User: The target is an RNase H type-1 domain-containing protein from Lactobacillaceae: MYTLYTDAATQPQTGLSAGGILIIHDHQQTQVKTTLQATTNHQAEFETARIGFERLLAVVTDPAQATVLFYTDSQLVSDSLAKHYAKHYQSLVDALLQAQAPFQLVLTQWVPEKQNQGAHTLANQALHSAEGFK

The starting design is an 80-residue minibinder: MLTAEELLKILEEKLKKAFKELDKEGESAQEFKARAIEIALEIYESNISVFNSKDEKEMFLMIEKFSERYKKRLEELAAQ

A model of the two together, with the target as the first chain:
């Protein structure tokens, strides 16, 4: 079983966004920090989640046999995945669902931000690094 | 040492108990799902070497099954 946490951080004045991704398997952690093309918070949450599943796919030996427990503090991402629908973000939802498709089963769980601190810290670190090294 | 089948039966009984202990505290379907996941992970993480990918899938499907039942029960109560 794989556990995936994703979170995003966006500087509202510049639209600069970054993502934090935490992959847990067999008591081992893979930490990923990435810059994003998204310029709004909601877009950044979808993009980070998609990149999270793409990075997970790169490290999984047999994705067709892999179960993934996916945690997000984005209610929009969680609801959109449950419904396969998001009125204003449908292309982002479709891309995220496509990134999930190789896996045997994905269980998505919403959590409050304080239960997503690992990914949150990685996202903020990535954002600060991007701001400092433009 | 318990088999994965025996552990999945224990999980089902724990989820049935958690479902029947539903009260009027206002626990949301999302909060119940979080509790169901916590119960399942406690069993899984203590017995990780016993579970294969099929058992993990069955565990996830069981969590979803009880979570949907809880959501449906909340909707029925609200309709009264």
């Amino acid at each position: 079983m794989y556990t995936l946490y994703t979170d995003a951080a966006t500087q509202p004045q510049t639209g600069l966004s970054a993502g934090g991704i935490l992959i847990i398997h067999d008591h081992q952690q893979t930490q990923v920090k990435t810059t994003l093309q998204a310029t709004t918070n909601h877009q950044a949450e979808f993009e980070t989640a998609r990149i999270g599943f793409e990075r997970l796919l790169a490290v999984v030996t047999d994705p067709a046999q892999a179960t993934v427990l996916f945690y997000t503090d984005s209610q929009l991402v969680s609801d959109s995945l449950a419904k396969h629908y998001a009125k204003h973000y449908q292309s982002l939802v479709d891309a995220l669902l496509q990134a999930q498709a190789p896996f045997q089963l994905v269980l998505t769980q919403w959590v409050p931000e304080k239960q997503n601190q690992g990914a949150h810290t990685l996202a903020n670190q990535a954002l600060h690094s991007a701001e400092g090294f433009k | 040492m318990l088999t994965a089948e025996e552990l999945l039966k224990i999980l089902e009984e724990k989820l049935k108990k958690a479902f029947k202990e539903l009260d009027k505290e206002g626990e949301s379907a999302q909060e119940f799902k979080a509790r169901a996941i916590e119960i399942a992970l406690e069993i899984y993480e203590s017995n990780i070497s016993v579970f294969n990918s099929k058992d993990e899938k069955e565990m996830f499907l069981m969590i979803e099954k009880f979570s949907e039942r809880y959501k449906k029960r909340l909707e029925e109560l609200a309709a009264q």

Where do they meet?

Expert: All structures and binding outcomes here are computed, not measured. The binder's second and third helices lie across target strands carrying Thr67, Val68, Leu69 and Leu105 through Trp110, with loop residues Met1, Gln65 and Gln104 nearby. Each candidate is compared with the parent sequence, the best design up to that point.

User: With binder edits Gln30→Asn and Phe60→Ala, is predicted binding tighter or looser?

Expert: Much looser, so both are dropped. In helix 2, Gln30 rests against target Trp110. In helix 3, Phe60 touches target Met1, Thr67, Val68, Leu69, Leu105 and Leu107. The candidate has no reliable placement, plausibly because alanine leaves that largely hydrophobic patch uncovered, though the edits aren't separated here.

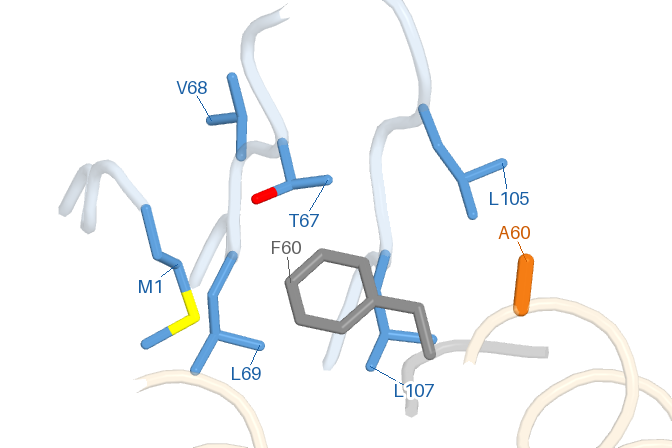
Phe60→Ala on the parent's pose near target Met1, Leu69 and Leu107, with the old side chain gray, the new orange and target residues blue. Only one of the repeated predictions is pictured each time, with dashes for its possible hydrogen bonds; a bond that most other predictions lack is treated as absent in the text.

User: Are Ala34→Leu and Phe60→Leu likely to harm binding?

Expert: No, the pair is likely neutral, and the parent stays. Leu60 keeps target Met1, Leu105 and Leu107 but loses Thr67, Val68 and Leu69. In helix 2, Leu34 presses against target Gln109, which alanine only grazes. Binder Met59 also replaces Leu41 against target Met1. Gains may offset losses.

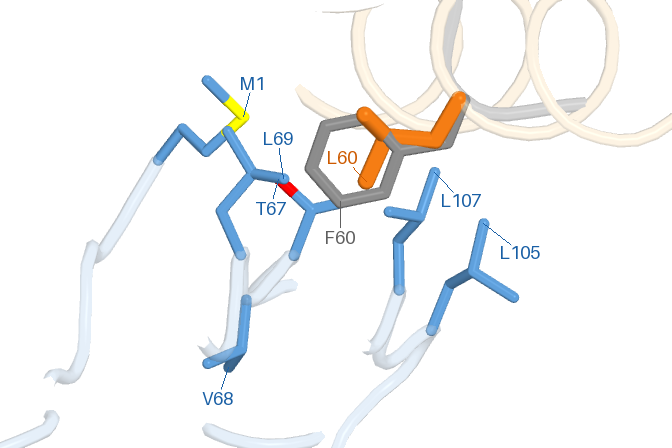
Phe60→Leu with target Met1, Leu69, Leu105 and Leu107.

User: True or false: Leu41→Met with Leu61→Phe would cost some binding.

Expert: True, binding is predicted to fall, so neither is kept. Met41, in helix 2, retains target Met1 and adds Leu69, while Phe61, in helix 3, meets target Leu105 as leucine does. These contacts don't explain the decline.

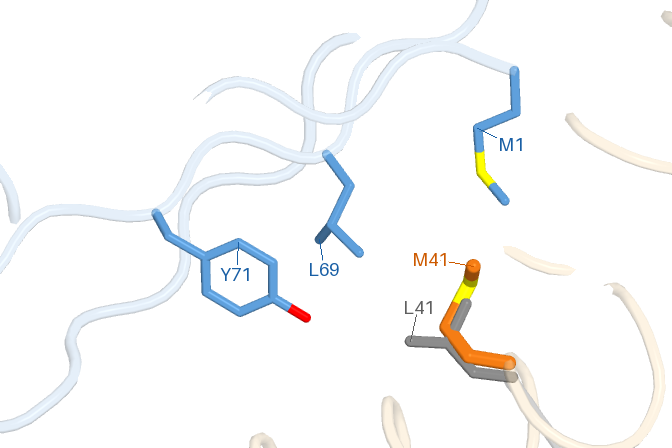
Leu41→Met with target Met1, Leu69 and Tyr71.

User: After Gln30→Asn alone, does predicted binding go down?

Expert: No, it goes up, and this becomes the parent sequence. Asn30 still leans on target Trp110, but adds hydrogen bonds to that residue's backbone and, through both side chain and backbone, to target Gln109. The shorter amide seems better placed for these polar partners. This also points to Ala60 as the first candidate's problem.

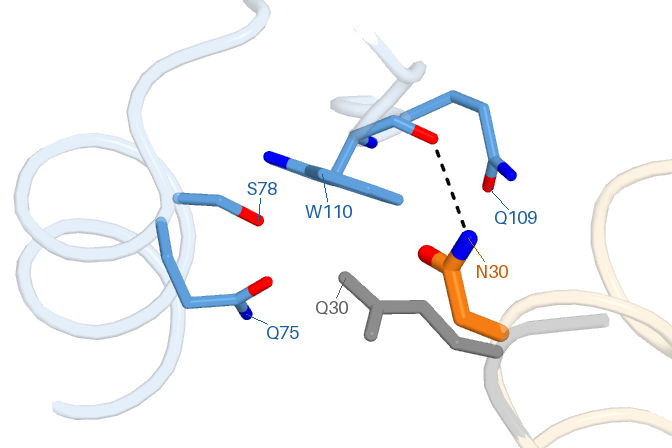
Gln30→Asn with target Gln109 and Trp110.

User: Would a candidate with Leu41→Ala and Phe60→Ile be preferred for engaging the target?

Expert: No, the parent is predicted to bind far better and stays. Binder Leu41 and Phe60 both cover target Met1, and with both made smaller, no dependable pose emerges. Thinner hydrophobic coverage is a plausible cause.

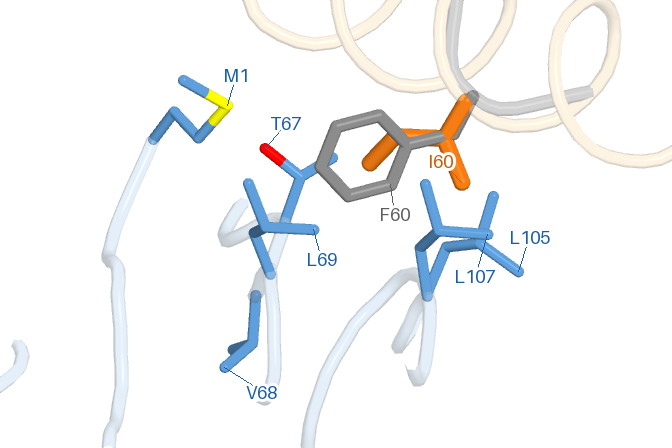
Phe60→Ile on the parent's pose near target Met1, Leu69 and Leu107.

User: Say whether Ser53→Leu with Lys57→Arg raises predicted binding.

Expert: It doesn't; it lowers it sharply, and both helix 3 edits are discarded. Ser53 hydrogen-bonds to target Gln65 and, through its backbone, to Gln104. Leucine, lacking a hydroxyl, merely touches Gln65. Arg57 meets target Gln104 as lysine does, while binder Glu56 stops packing against target Thr67. The missing hydrogen bonds may matter most.

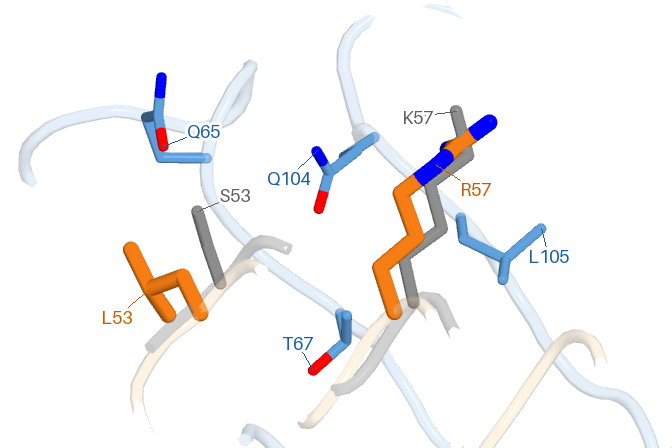
Ser53→Leu and Lys57→Arg with target Gln65, Thr67 and Gln104.

User: Do Lys33→Asn and Ser53→Tyr give a tighter or looser binder in the prediction?

Expert: A far looser one, so the parent stands. In helix 2, Asn33 keeps lysine's hydrogen bond to the target's Thr108 backbone but loses Leu107 and Gln109. Tyr53 finds no lasting partner. The binder shifts: Ala34 gains a backbone hydrogen bond to target Gln109, Asn30 loses its own, and Glu56 leaves target Met1. Either edit could be responsible.

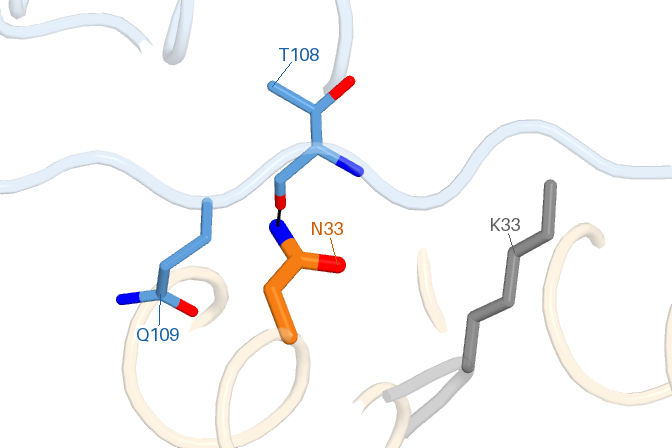
Lys33→Asn with target Thr108 and Gln109, the parent laid onto the candidate's pose.

User: Is Phe60→Val likely to be harmful?

Expert: Yes, likely very harmful, and it is set aside. This edit alone leaves the binder without a credible pose. Valine is hydrophobic but probably too short to span the target from Met1 to Leu107 as the ring does.

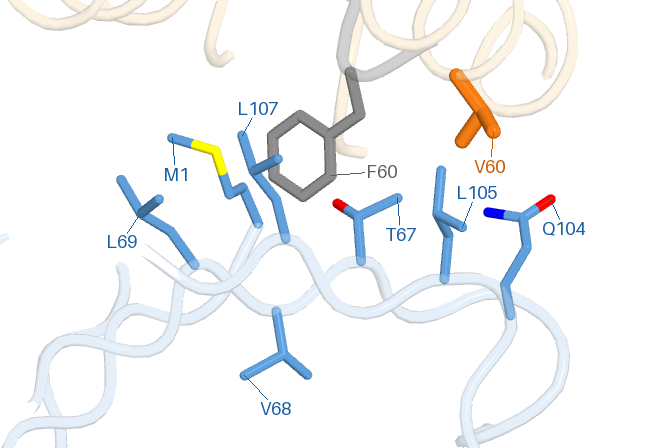
Phe60→Val on the parent's pose near target Met1, Leu69 and Leu107.

User: True or false: Lys33→Glu with Tyr44→Phe would weaken binding.

Expert: True, a large loss is predicted, and neither is kept. No convincing complex forms. Glutamate cannot replace lysine as a hydrogen-bond donor to the target's Thr108 backbone, which may be the trouble. However, Tyr44, which lies in helix 2 against target Met1, loses its hydroxyl too.

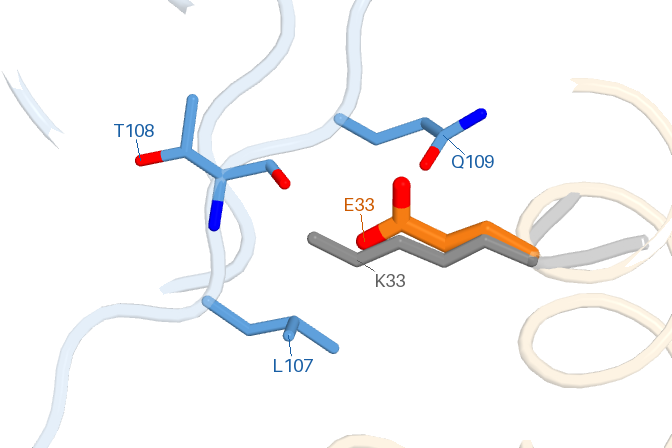
Lys33→Glu on the parent's pose near target Leu107, Thr108 and Gln109.

User: Does modelled binding drop after Phe60→Met and Ile63→Met?

Expert: Yes, steeply, so the parent is unchanged. Phe60 and Ile63 both sit against target Leu107 from helix 3, and with methionines the binder's placement becomes uncertain. Two flexible chains may fit this surface less well than a ring and a branched chain.

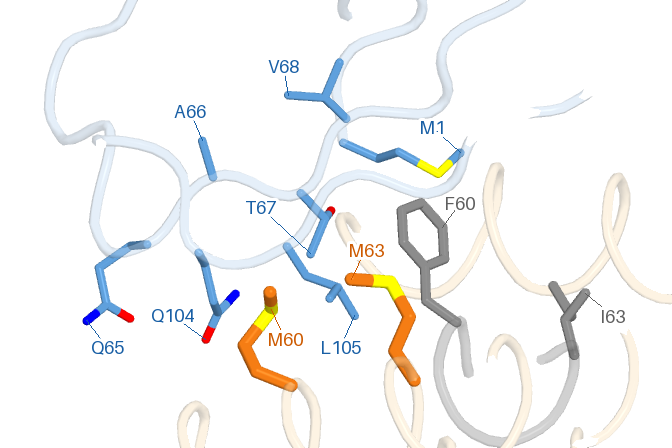
Phe60→Met and Ile63→Met on the parent's pose near target Met1, Thr67 and Leu105.

User: Would Lys33→Gln with Glu64→Gln be preferred over the parent sequence?

Expert: Yes, it is predicted to bind better and becomes the parent. Gln33 keeps the bond to the target's Thr108 backbone and adds a hydrogen bond to Gln109, while giving up Leu107. In helix 3, Gln64 touches target Leu107 as glutamate does. The added bond may help, as may removing charge beside a leucine; neither edit is tested alone.

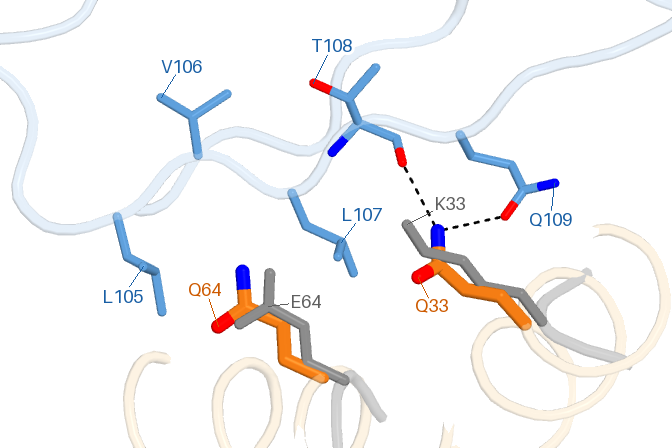
Lys33→Gln and Glu64→Gln with target Leu107, Thr108 and Gln109.

User: Say whether Ile37→Met strengthens binding.

Expert: It doesn't; predicted binding falls a long way, so isoleucine stays. From helix 2, Ile37 nestles against target Leu69, Leu107 and Gln109. Methionine keeps the leucines but loses Gln109, suggesting that the branched shape matters as well as hydrophobicity.

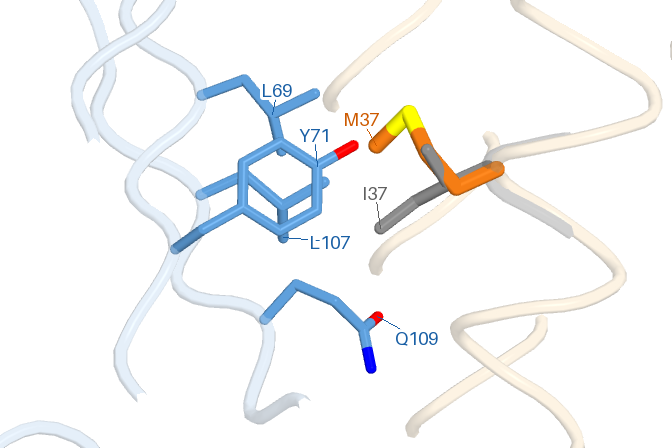
Ile37→Met with target Leu69, Leu107 and Gln109.

User: With Ser28→Thr and Phe60→Ala, is the expected binding tighter or looser?

Expert: Much looser, and both are dropped. Binder loop position 28 has no stable target contact either way. The binder adopts a different pose, where Ala60 makes only a backbone hydrogen bond to target Gln104. Again, the ring appears to hold the binder in place.

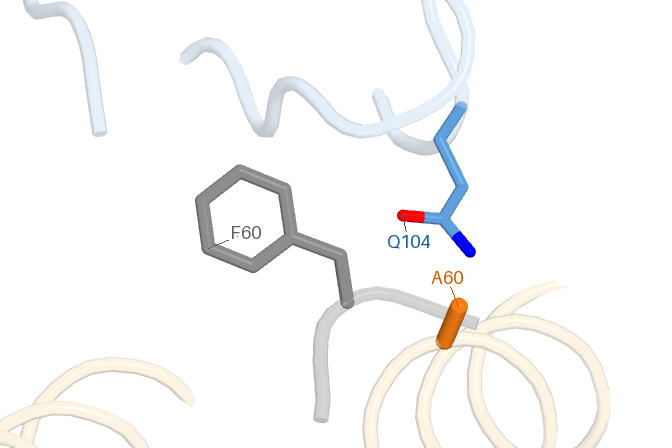
Phe60→Ala with target Gln104, the parent laid onto the candidate's pose.

User: Are Tyr44→Val and Phe60→Leu likely to hurt binding?

Expert: Yes, they likely do, and the parent remains. Leu60 keeps all the ring's partners except target Val68, but Val44 no longer reaches target Met1. Binder Leu41 moves from target Met1 to Leu69, while Met59 picks up Met1 and Gln33 picks up Leu107. Since Leu60 is tolerated in an earlier pairing, losing tyrosine is the likelier cause.

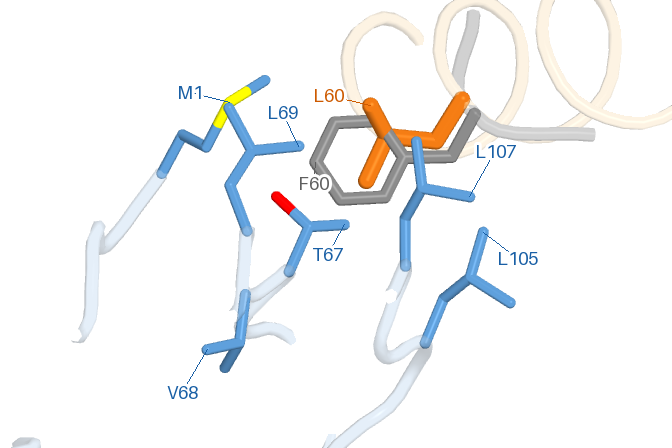
Phe60→Leu with target Met1, Thr67, Leu69 and Leu107.

User: True or false: Gln33→Ser with Tyr44→Val would sacrifice binding.

Expert: True, and heavily, according to the prediction, so neither carries forward. The candidate has no trustworthy pose. Serine is probably too short for glutamine's bonds to target Thr108 and Gln109, and valine too short for target Met1.

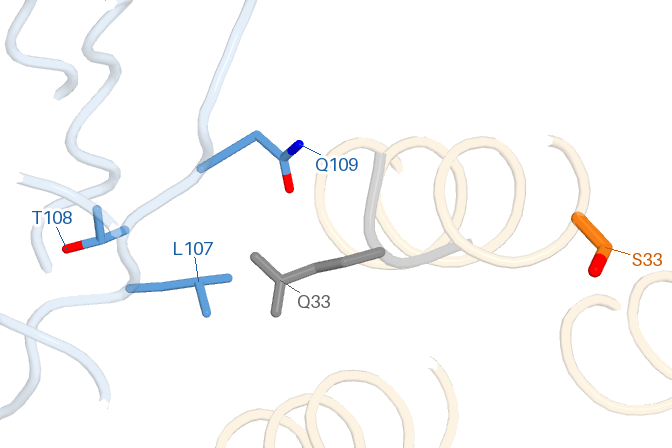
Gln33→Ser on the parent's pose near target Leu107, Thr108 and Gln109.

User: After Asn30→Ile and Ile37→Trp, does computed binding go down?

Expert: Yes, far down, and both are discarded. No clear docking arrangement appears. Isoleucine's side chain cannot make Asn30's hydrogen bonds to target Gln109 and Trp110, and tryptophan may crowd target Leu69 and Leu107.

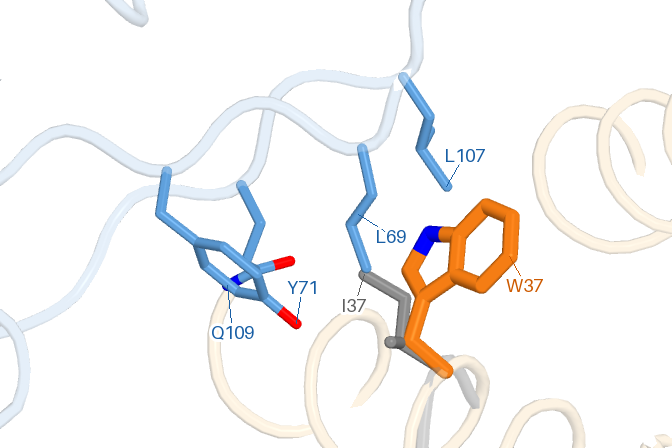
Ile37→Trp on the parent's pose near target Leu69, Tyr71 and Leu107.

User: Would Glu13→Lys be preferred for engaging the target?

Expert: No, neither version is predicted to bind better, so Glu13 stays. This helix 1 position makes no sustained target contact with either residue, which probably explains why reversing its charge matters little.

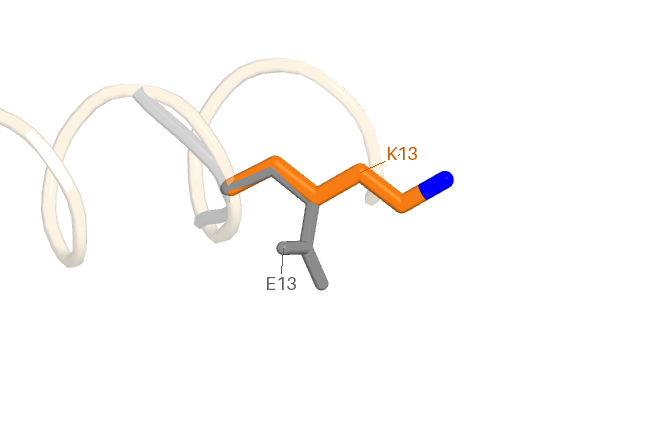
Glu13→Lys, with no target residue close enough to draw.

User: Say whether Ile48→Gln with Leu77→Lys raises predicted binding.

Expert: It does, and both are kept. In helix 2, Ile48 has no regular target partner, whereas glutamine's amide hydrogen-bonds to target Asp26, in a loop. Position 77, in helix 3, stays off the interface. The new bond is the likelier contributor, though the edits aren't separated.

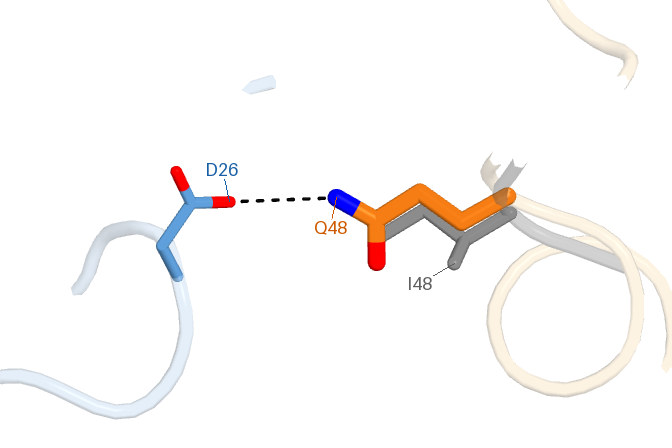
Ile48→Gln with target Asp26.

User: Which design comes out best?

Expert: The one carrying Gln30→Asn, Lys33→Gln, Ile48→Gln, Glu64→Gln and Leu77→Lys. It has a confidently modelled interface and is predicted to bind far better than the start.

Its sequence is: MLTAEELLKILEEKLKKAFKELDKEGESANEFQARAIEIALEIYESNQSVFNSKDEKEMFLMIQKFSERYKKRLEEKAAQ

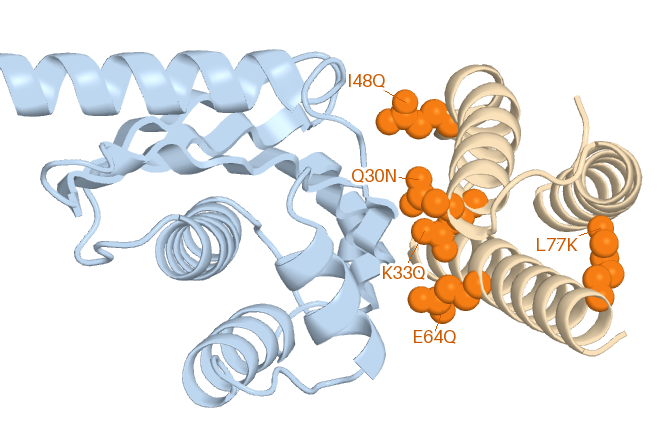
The final complex, with the target pale blue, the binder pale orange and side chains that differ from the start as orange spheres.

User: What does this target want from a binder?

Expert: The predictions favor a well-fitted hydrophobic center ringed by hydrogen bonds. Binder Phe60 and Ile37 cover target Leu69 and Leu107, supported by Leu61 on target Leu105, Ile63 and Gln64 on Leu107, and Leu41 and Tyr44 on Met1.

At the rim, they favor neutral amides: binder Asn30 and Gln33 facing target Thr108 through Trp110, and Gln48 facing target Asp26. Binder Ser53 supplies a small polar partner for target Gln65, and Glu56 bonds to target Met1 and Thr67.

They disfavor valine at binder position 60 and methionine at 37, each tested alone. Leucine at 60 is sometimes tolerated, but no replacement improves on the ring. Judging only from paired edits, they also argue against alanine, isoleucine or methionine at 60, bulk at 37 or 53, short or acidic side chains at 33, and valine at 44.